# Side-chain substitutions in a minibinder against an MGMT family protein

The target is an MGMT family protein from Acidimicrobiales.

Target sequence: MAAVISRSGVVSPLSNAADLVFHRLLVSANSDPTASITHVLMALSEGEVVSYGDIAADAGWPRHARLVARILAEGVPGCAWWRVVTATGRLVPGAEIRQSKLLVAEGVTVVHARVVDAPHGRFHRQRP

Starting binder sequence: DEEEEAIEDLFADEDEEAVMDLFAGIFILANGGEIDPETARRYLRRLERAIRRAGGRNPRLLARLQRYYSIISRRINS

This is the structural model for those sequences.
């Protein structure tokens, strides 16, 4: 079901049994959470900063933020790991300097190891 | 799946951000990145506790935790 759903199209509430069955079938077709989460991770773009929970929800595994982190630990080189932070924007302990450098190069604002503004994603601040 | 539930249960009483920090640190170290040694030792202590709690009753879980430990310990000790 490669053409099934953009994340924006799926954000609608599941409202009946048919919607629940469809969602379950989609999850079954992508029953490998590693593949789903890796796909979402690899799709992050320059200047996009999200939380682990955001990745989980986009991959079809809402409320599974810990799972994202675990799968990241099993992940593949080339993943844009620096674009993933906690829900409050906190960087990875012990890697703050390197992660900040990578993020700042992409136009992200980092203050005291915490993302406070980004061009895209959870930390994008609307501007007048 | 059963292994994911076992990992979740093992860390259920841990702070959520601390668990996510551990796994992110493992990823960084596994991919040639650097983690400050004091922080990496804290990750090792957390894994040691997890390994003791897992015991021998779930061999796949234990093997997974030992792999994580190995990733960090090789980087600290080399």

Every structure and every effect on binding described here comes from computer prediction, and none is measured.

## The central helix against target W81 and A73

Round 1. Binder I28, on helix 2, rests against target W81 and V92. What happens with I28→F?

Prediction: A large loss, with no reliable placement of the binder on the target. Both side chains are hydrophobic, so the likely problem is shape: a flat ring may not fit where a compact, branched side chain does. The starting design remains the template, the best design so far.

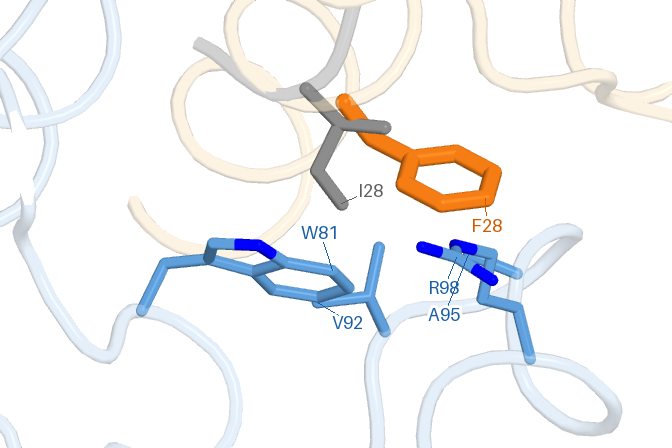
Binder I28→F near target W81, V92, A95 and R98, with the old side chain gray, the new one orange and target residues blue. Dashes in these pictures mark polar contacts in a single prediction; the text follows the consensus of the predictions, so the two can differ.

Round 2. Binder M20 lies against target Y52, A65, R66 and A69, F23 against A69, R70 and A73, and the loop residue I35 against G94. How do M20→H, F23→Y and I35→M fare together?

Prediction: The variant ranks far lower, and its binding position is uncertain. Polar groups at 20 and 23 may be costly to bury against the target's alanines, but no single substitution can be blamed.

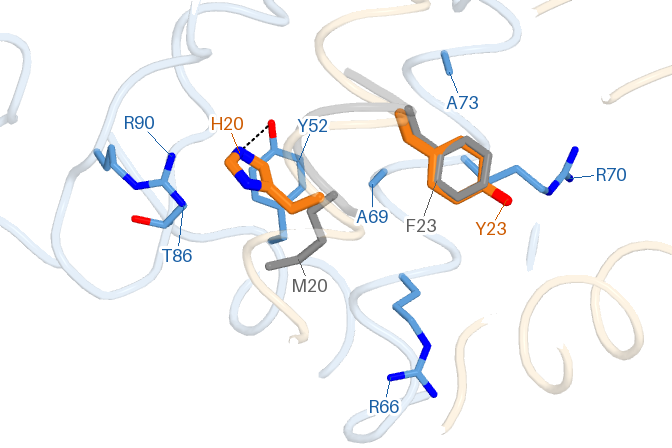
Binder M20→H and F23→Y with target Y52, R66, A69, R70, A73, T86 and R90.

Round 3. Binder D21 forms a salt bridge with target R90 and touches P93, F27 nestles among L72, C79 and W81, and I35 meets G94. What follows from D21→E, F27→I and I35→V?

Prediction: The trio is strongly deleterious and yields no dependable complex. Removing the ring at 27 could leave a cavity, though the other substitutions may also contribute.

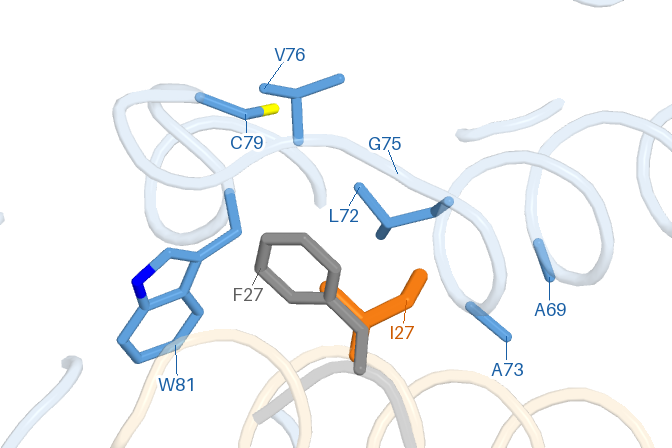
Binder F27→I, laid onto the earlier design's pose, near target L72, A73, C79 and W81.

Round 4. Binder I26, also on helix 2, touches only target A73. What does I26→F do?

Prediction: This is a much poorer predicted binder, without a trustworthy pose. Perhaps the ring crowds the target or disturbs the binder's own packing. The template is still the starting design.

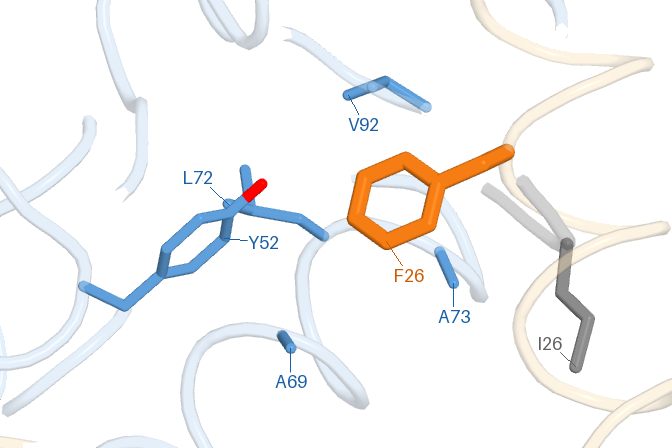
Binder I26→F with target Y52, A69, L72, A73 and V92.

## The rim of the interface

Round 5. Binder A30 makes no lasting contact with the target. On helix 3, T39 lies against target P93 and G94, and Y43 hydrogen-bonds to the backbone of P93. What is the effect of A30→K, T39→V and Y43→H?

Prediction: A gain, and all three substitutions enter the template. K30 reaches the backbone of target A73 with a hydrogen bond, V39 keeps the threonine's contacts, and H43 no longer engages the target. Binder V19 also leaves target R66. The lysine's reach or the valine's nonpolar surface may outweigh the lost bond, but their shares cannot be separated.

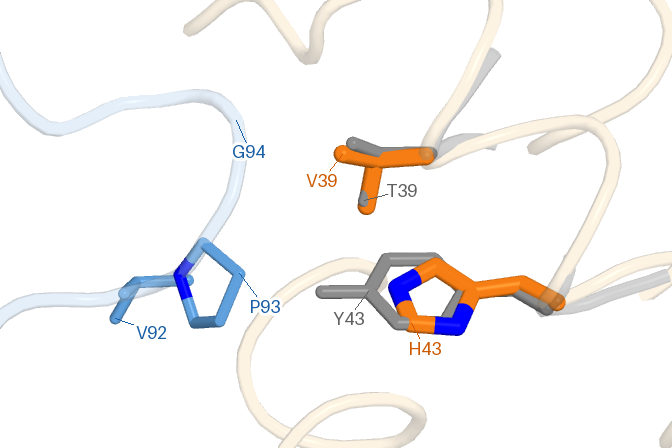
Binder T39→V and Y43→H beside target V92, P93 and G94.

Round 6. Binder E8, on helix 1, pairs with target R66 and R70, and E17 pairs with R90. The loop residue D36 lies on target G94, hydrogen-bonded backbone to backbone, though near the like-charged E96. Where do E8→H, E17→L and D36→P leave the design?

Prediction: It ranks lower, so the template stays. The binder shifts: H8 settles against target H64, L17 only grazes T86 and R90, and P36 loses hold. Giving up the salt bridges may hurt, as may proline's lack of a backbone NH to donate.

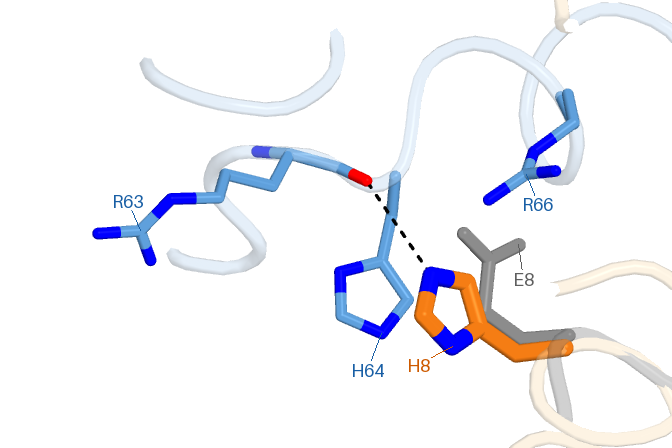
Binder E8→H near target R63, H64 and R66, with the old binder laid onto the new pose.

Round 7. Binder R67, on helix 4, makes a salt bridge with target E74. How does the charge reversal R67→E play out?

Prediction: It is neutral and is not kept. E67 has no persistent partner on the target. The bridge seems dispensable, perhaps because it is exposed to water and binder R64 and Y68 also attend to target E74.

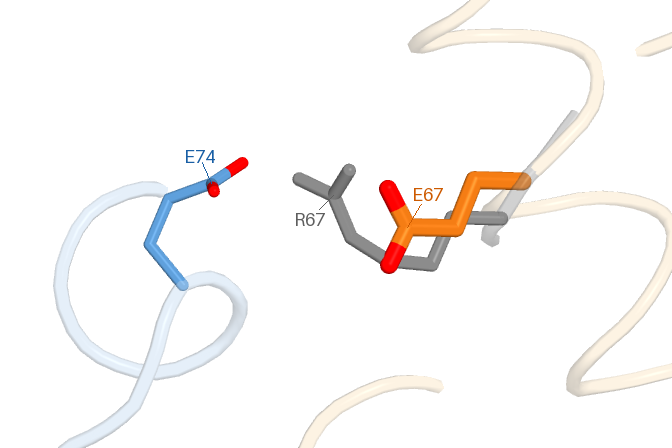
Binder R67→E and target E74.

## The surface around target W81 and V92

Round 8. Binder E4 touches target L67 and pairs with R70, I28 rests on W81 and V92, and R67 pairs with E74. What comes of E4→Q, I28→E and R67→N?

Prediction: A large loss. Q4 hydrogen-bonds to target T34 and R70, while N67 disengages. E28 abandons W81 and V92 for G94, A95 and a salt bridge with R98, and binder F27 loses target C79. Since position 67 tolerates even a reversed charge, suspicion falls on the lost hydrophobic packing at 28, though this round does not isolate it.

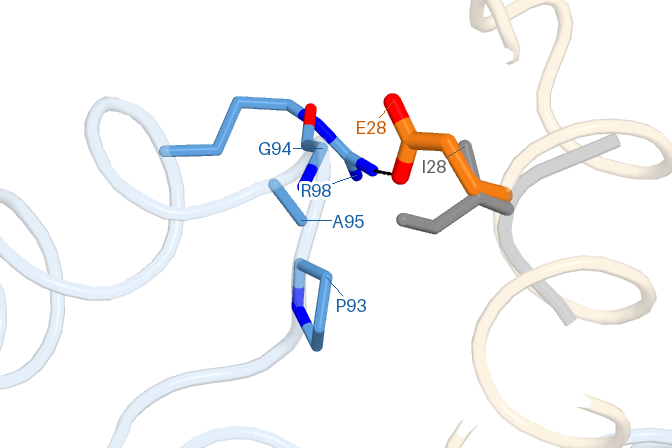
Binder I28→E near target P93, G94, A95 and R98, with the old binder laid onto the new pose.

Round 9. With binder I28 still on target W81 and V92 in the template, what about I28→M alone?

Prediction: This variant also ranks far lower, and the template is unchanged. M28 touches target A95 instead, while binder F27 loses C79 and I35 loses G94. Taken with phenylalanine and glutamate, this suggests that the site needs isoleucine's branched shape as well as its hydrophobicity.

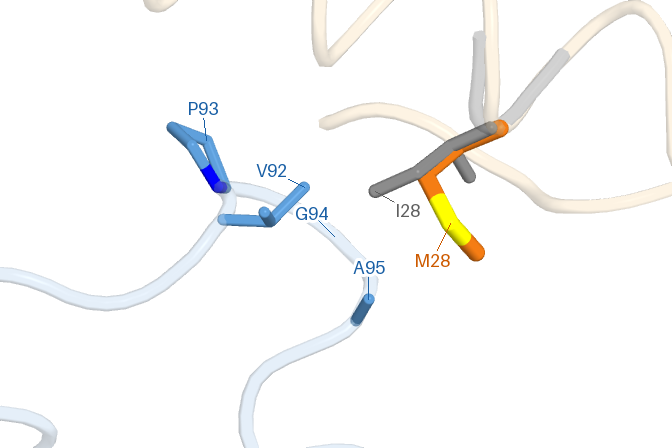
Binder I28→M near target V92, P93, G94 and A95, with the old binder laid onto the new pose.

Round 10. Binder F27 sits among target L72, C79 and W81. What does adding a hydroxyl through F27→Y do?

Prediction: The substitution is beneficial and joins the template. Y27 packs against target L72, A73 and W81 and hydrogen-bonds to the backbone of V76. The ring probably preserves the packing that isoleucine could not supply, while the hydroxyl finds a partner in the adjoining loop. The gain comes despite binder R67 losing its bridge to target E74.

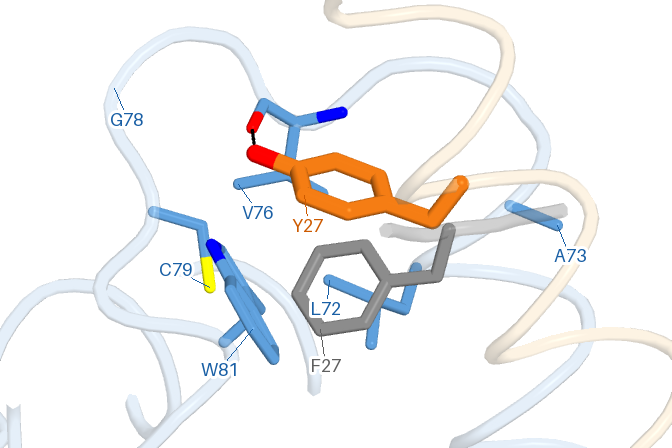
Binder F27→Y with target L72, A73, V76, G78, C79 and W81.

Round 11. Binder A24, in the middle of helix 2, contacts target V92. How does A24→N compare?

Prediction: It makes a much poorer predicted binder and is set aside. N24 retains V92 and adds packing and a hydrogen bond with target Y52, so the contacts alone do not explain the loss. A larger, polar side chain may be costly to bury in a space suited to a methyl group.

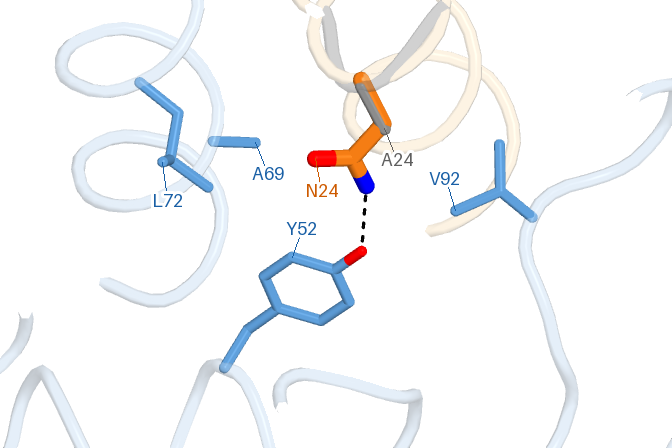
Binder A24→N with target Y52, A69, L72 and V92.

## From target R70 and R66 across to Y52

Round 12. Binder E4, near the start of helix 1, forms a salt bridge with target R70. What is the effect of E4→Y?

Prediction: The ranking is about the same, and E4 stays. Y4 lies against target L67 and R70, so packing may roughly replace the charge pair.

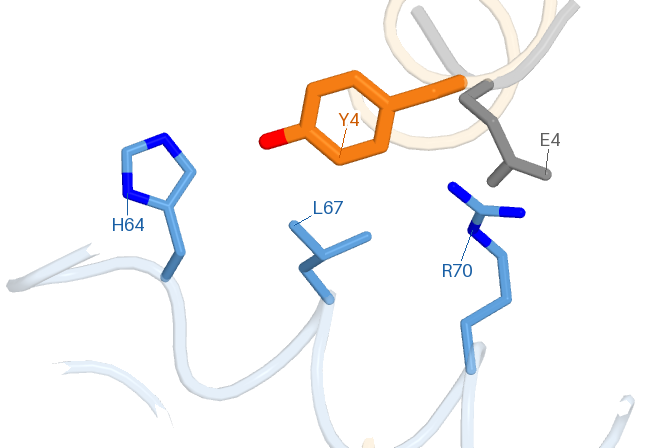
Binder E4→Y with target H64, L67 and R70.

Round 13. One helical turn along, binder I7 leans on target R70. What happens with I7→Y?

Prediction: This too is neutral and is not adopted. Y7 leans on the same arginine, while binder E16 loses target R66 and Y27 loses A73. This edge position apparently has room for a ring but gains little from it.

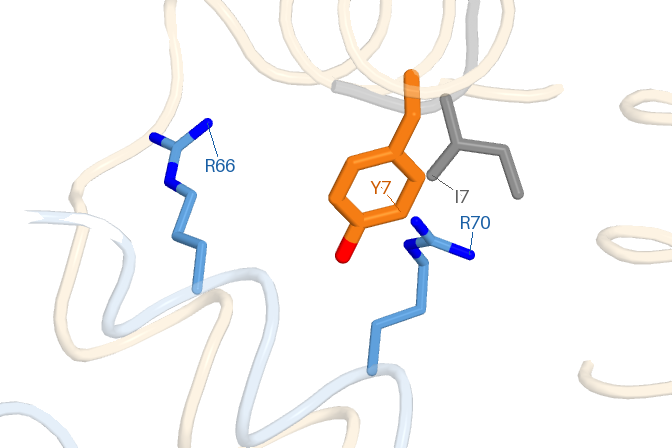
Binder I7→Y with target R66 and R70.

Round 14. Binder E16, at the start of helix 2, touches target R66 without forming a salt bridge. What does the shorter acid in E16→D do?

Prediction: The design ranks higher and becomes the template. D16 forms a salt bridge with R66, and binder R67 regains its bridge to target E74. With the charge unchanged, the likely advantage is a carboxylate better placed to meet the arginine.

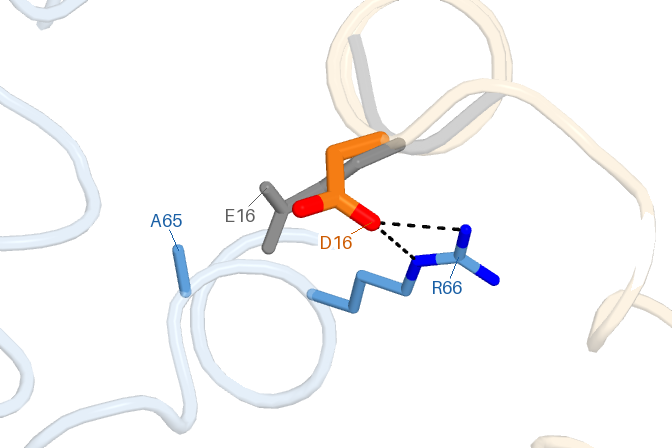
Binder E16→D with target A65 and R66.

Round 15. Binder M20 now lies against target Y52, A65 and A69. With target R66 nearby, how does M20→E fare?

Prediction: A loss, so M20 stays. E20 keeps Y52 and A69 but loses A65 and forms no salt bridge, and binder E8 loses its bridge to target R70. This largely nonpolar patch probably prefers a nonpolar partner, which also fits the histidine in round 2.

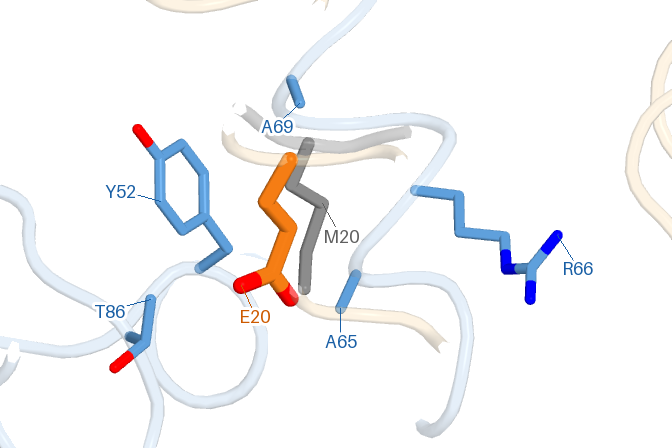
Binder M20→E with target Y52, A65, R66, A69 and T86.

Round 16. Binder A24 still contacts target V92. What does A24→N do now that the template carries D16?

Prediction: It is again strongly deleterious and is not kept. N24 makes the same contacts with target Y52 and V92 as before, suggesting that the hydrogen bond does not repay the cost of burying an amide here.

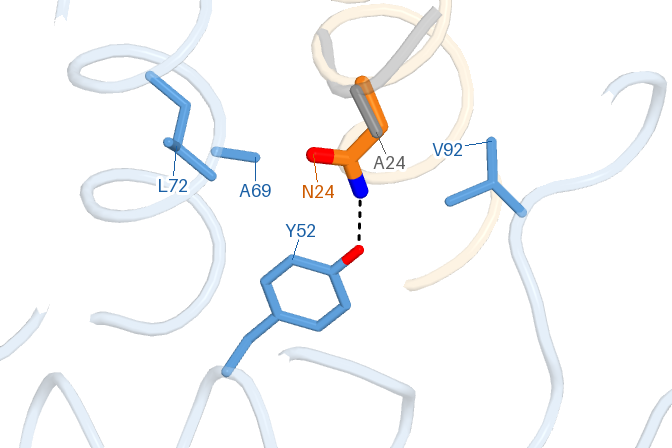
Binder A24→N with target Y52, A69, L72 and V92.

## The whole interface

The best design is the template from round 14, carrying E16→D, F27→Y, A30→K, T39→V and Y43→H. It ranks far higher than the start, and its interface is predicted with confidence.

Final binder sequence: DEEEEAIEDLFADEDDEAVMDLFAGIYILKNGGEIDPEVARRHLRRLERAIRRAGGRNPRLLARLQRYYSIISRRINS

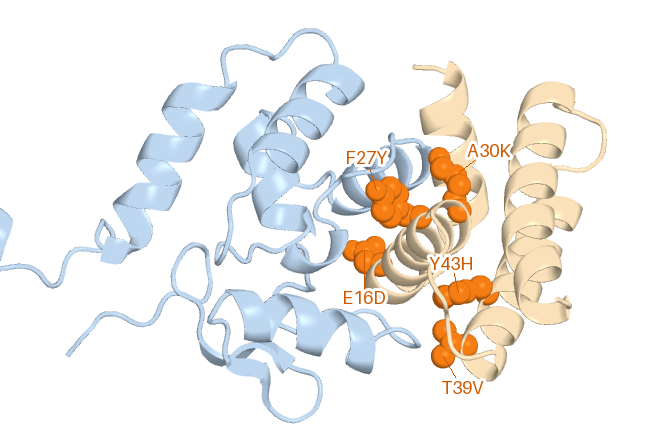
The final complex, with the target pale blue, the binder pale orange and side chains that differ from the start as orange spheres.

The predictions favor a closely fitted, mostly nonpolar face on binder helix 2. It has methionine at 20 against target Y52, A65 and A69, a small alanine at 24 against V92, and isoleucines at 26, against A73, and at 28, against W81 and V92. Position 27 does best with tyrosine, whose ring meets target L72 and W81 and which hydrogen-bonds to the backbone of V76 and C79 in the final model. Binder F23 completes this face, though it is never varied alone.

Around that core, the predictions favor acids facing the target's arginines, most clearly binder D16 at target R66. Binder E8 at R70, and E17 and D21 at R90, fit the pattern but are tested only in combination. The same caution applies to binder K30 at the backbone of target A73, and to D36 and V39 on the loop around G94. Binder positions 4, 7 and 67 tolerate quite different side chains.

The predictions argue against a ring at binder position 26 or 28, a long flexible side chain at 28, an amide at 24 and an acid at 20. A new polar contact appears most useful when it leaves the core's packing intact.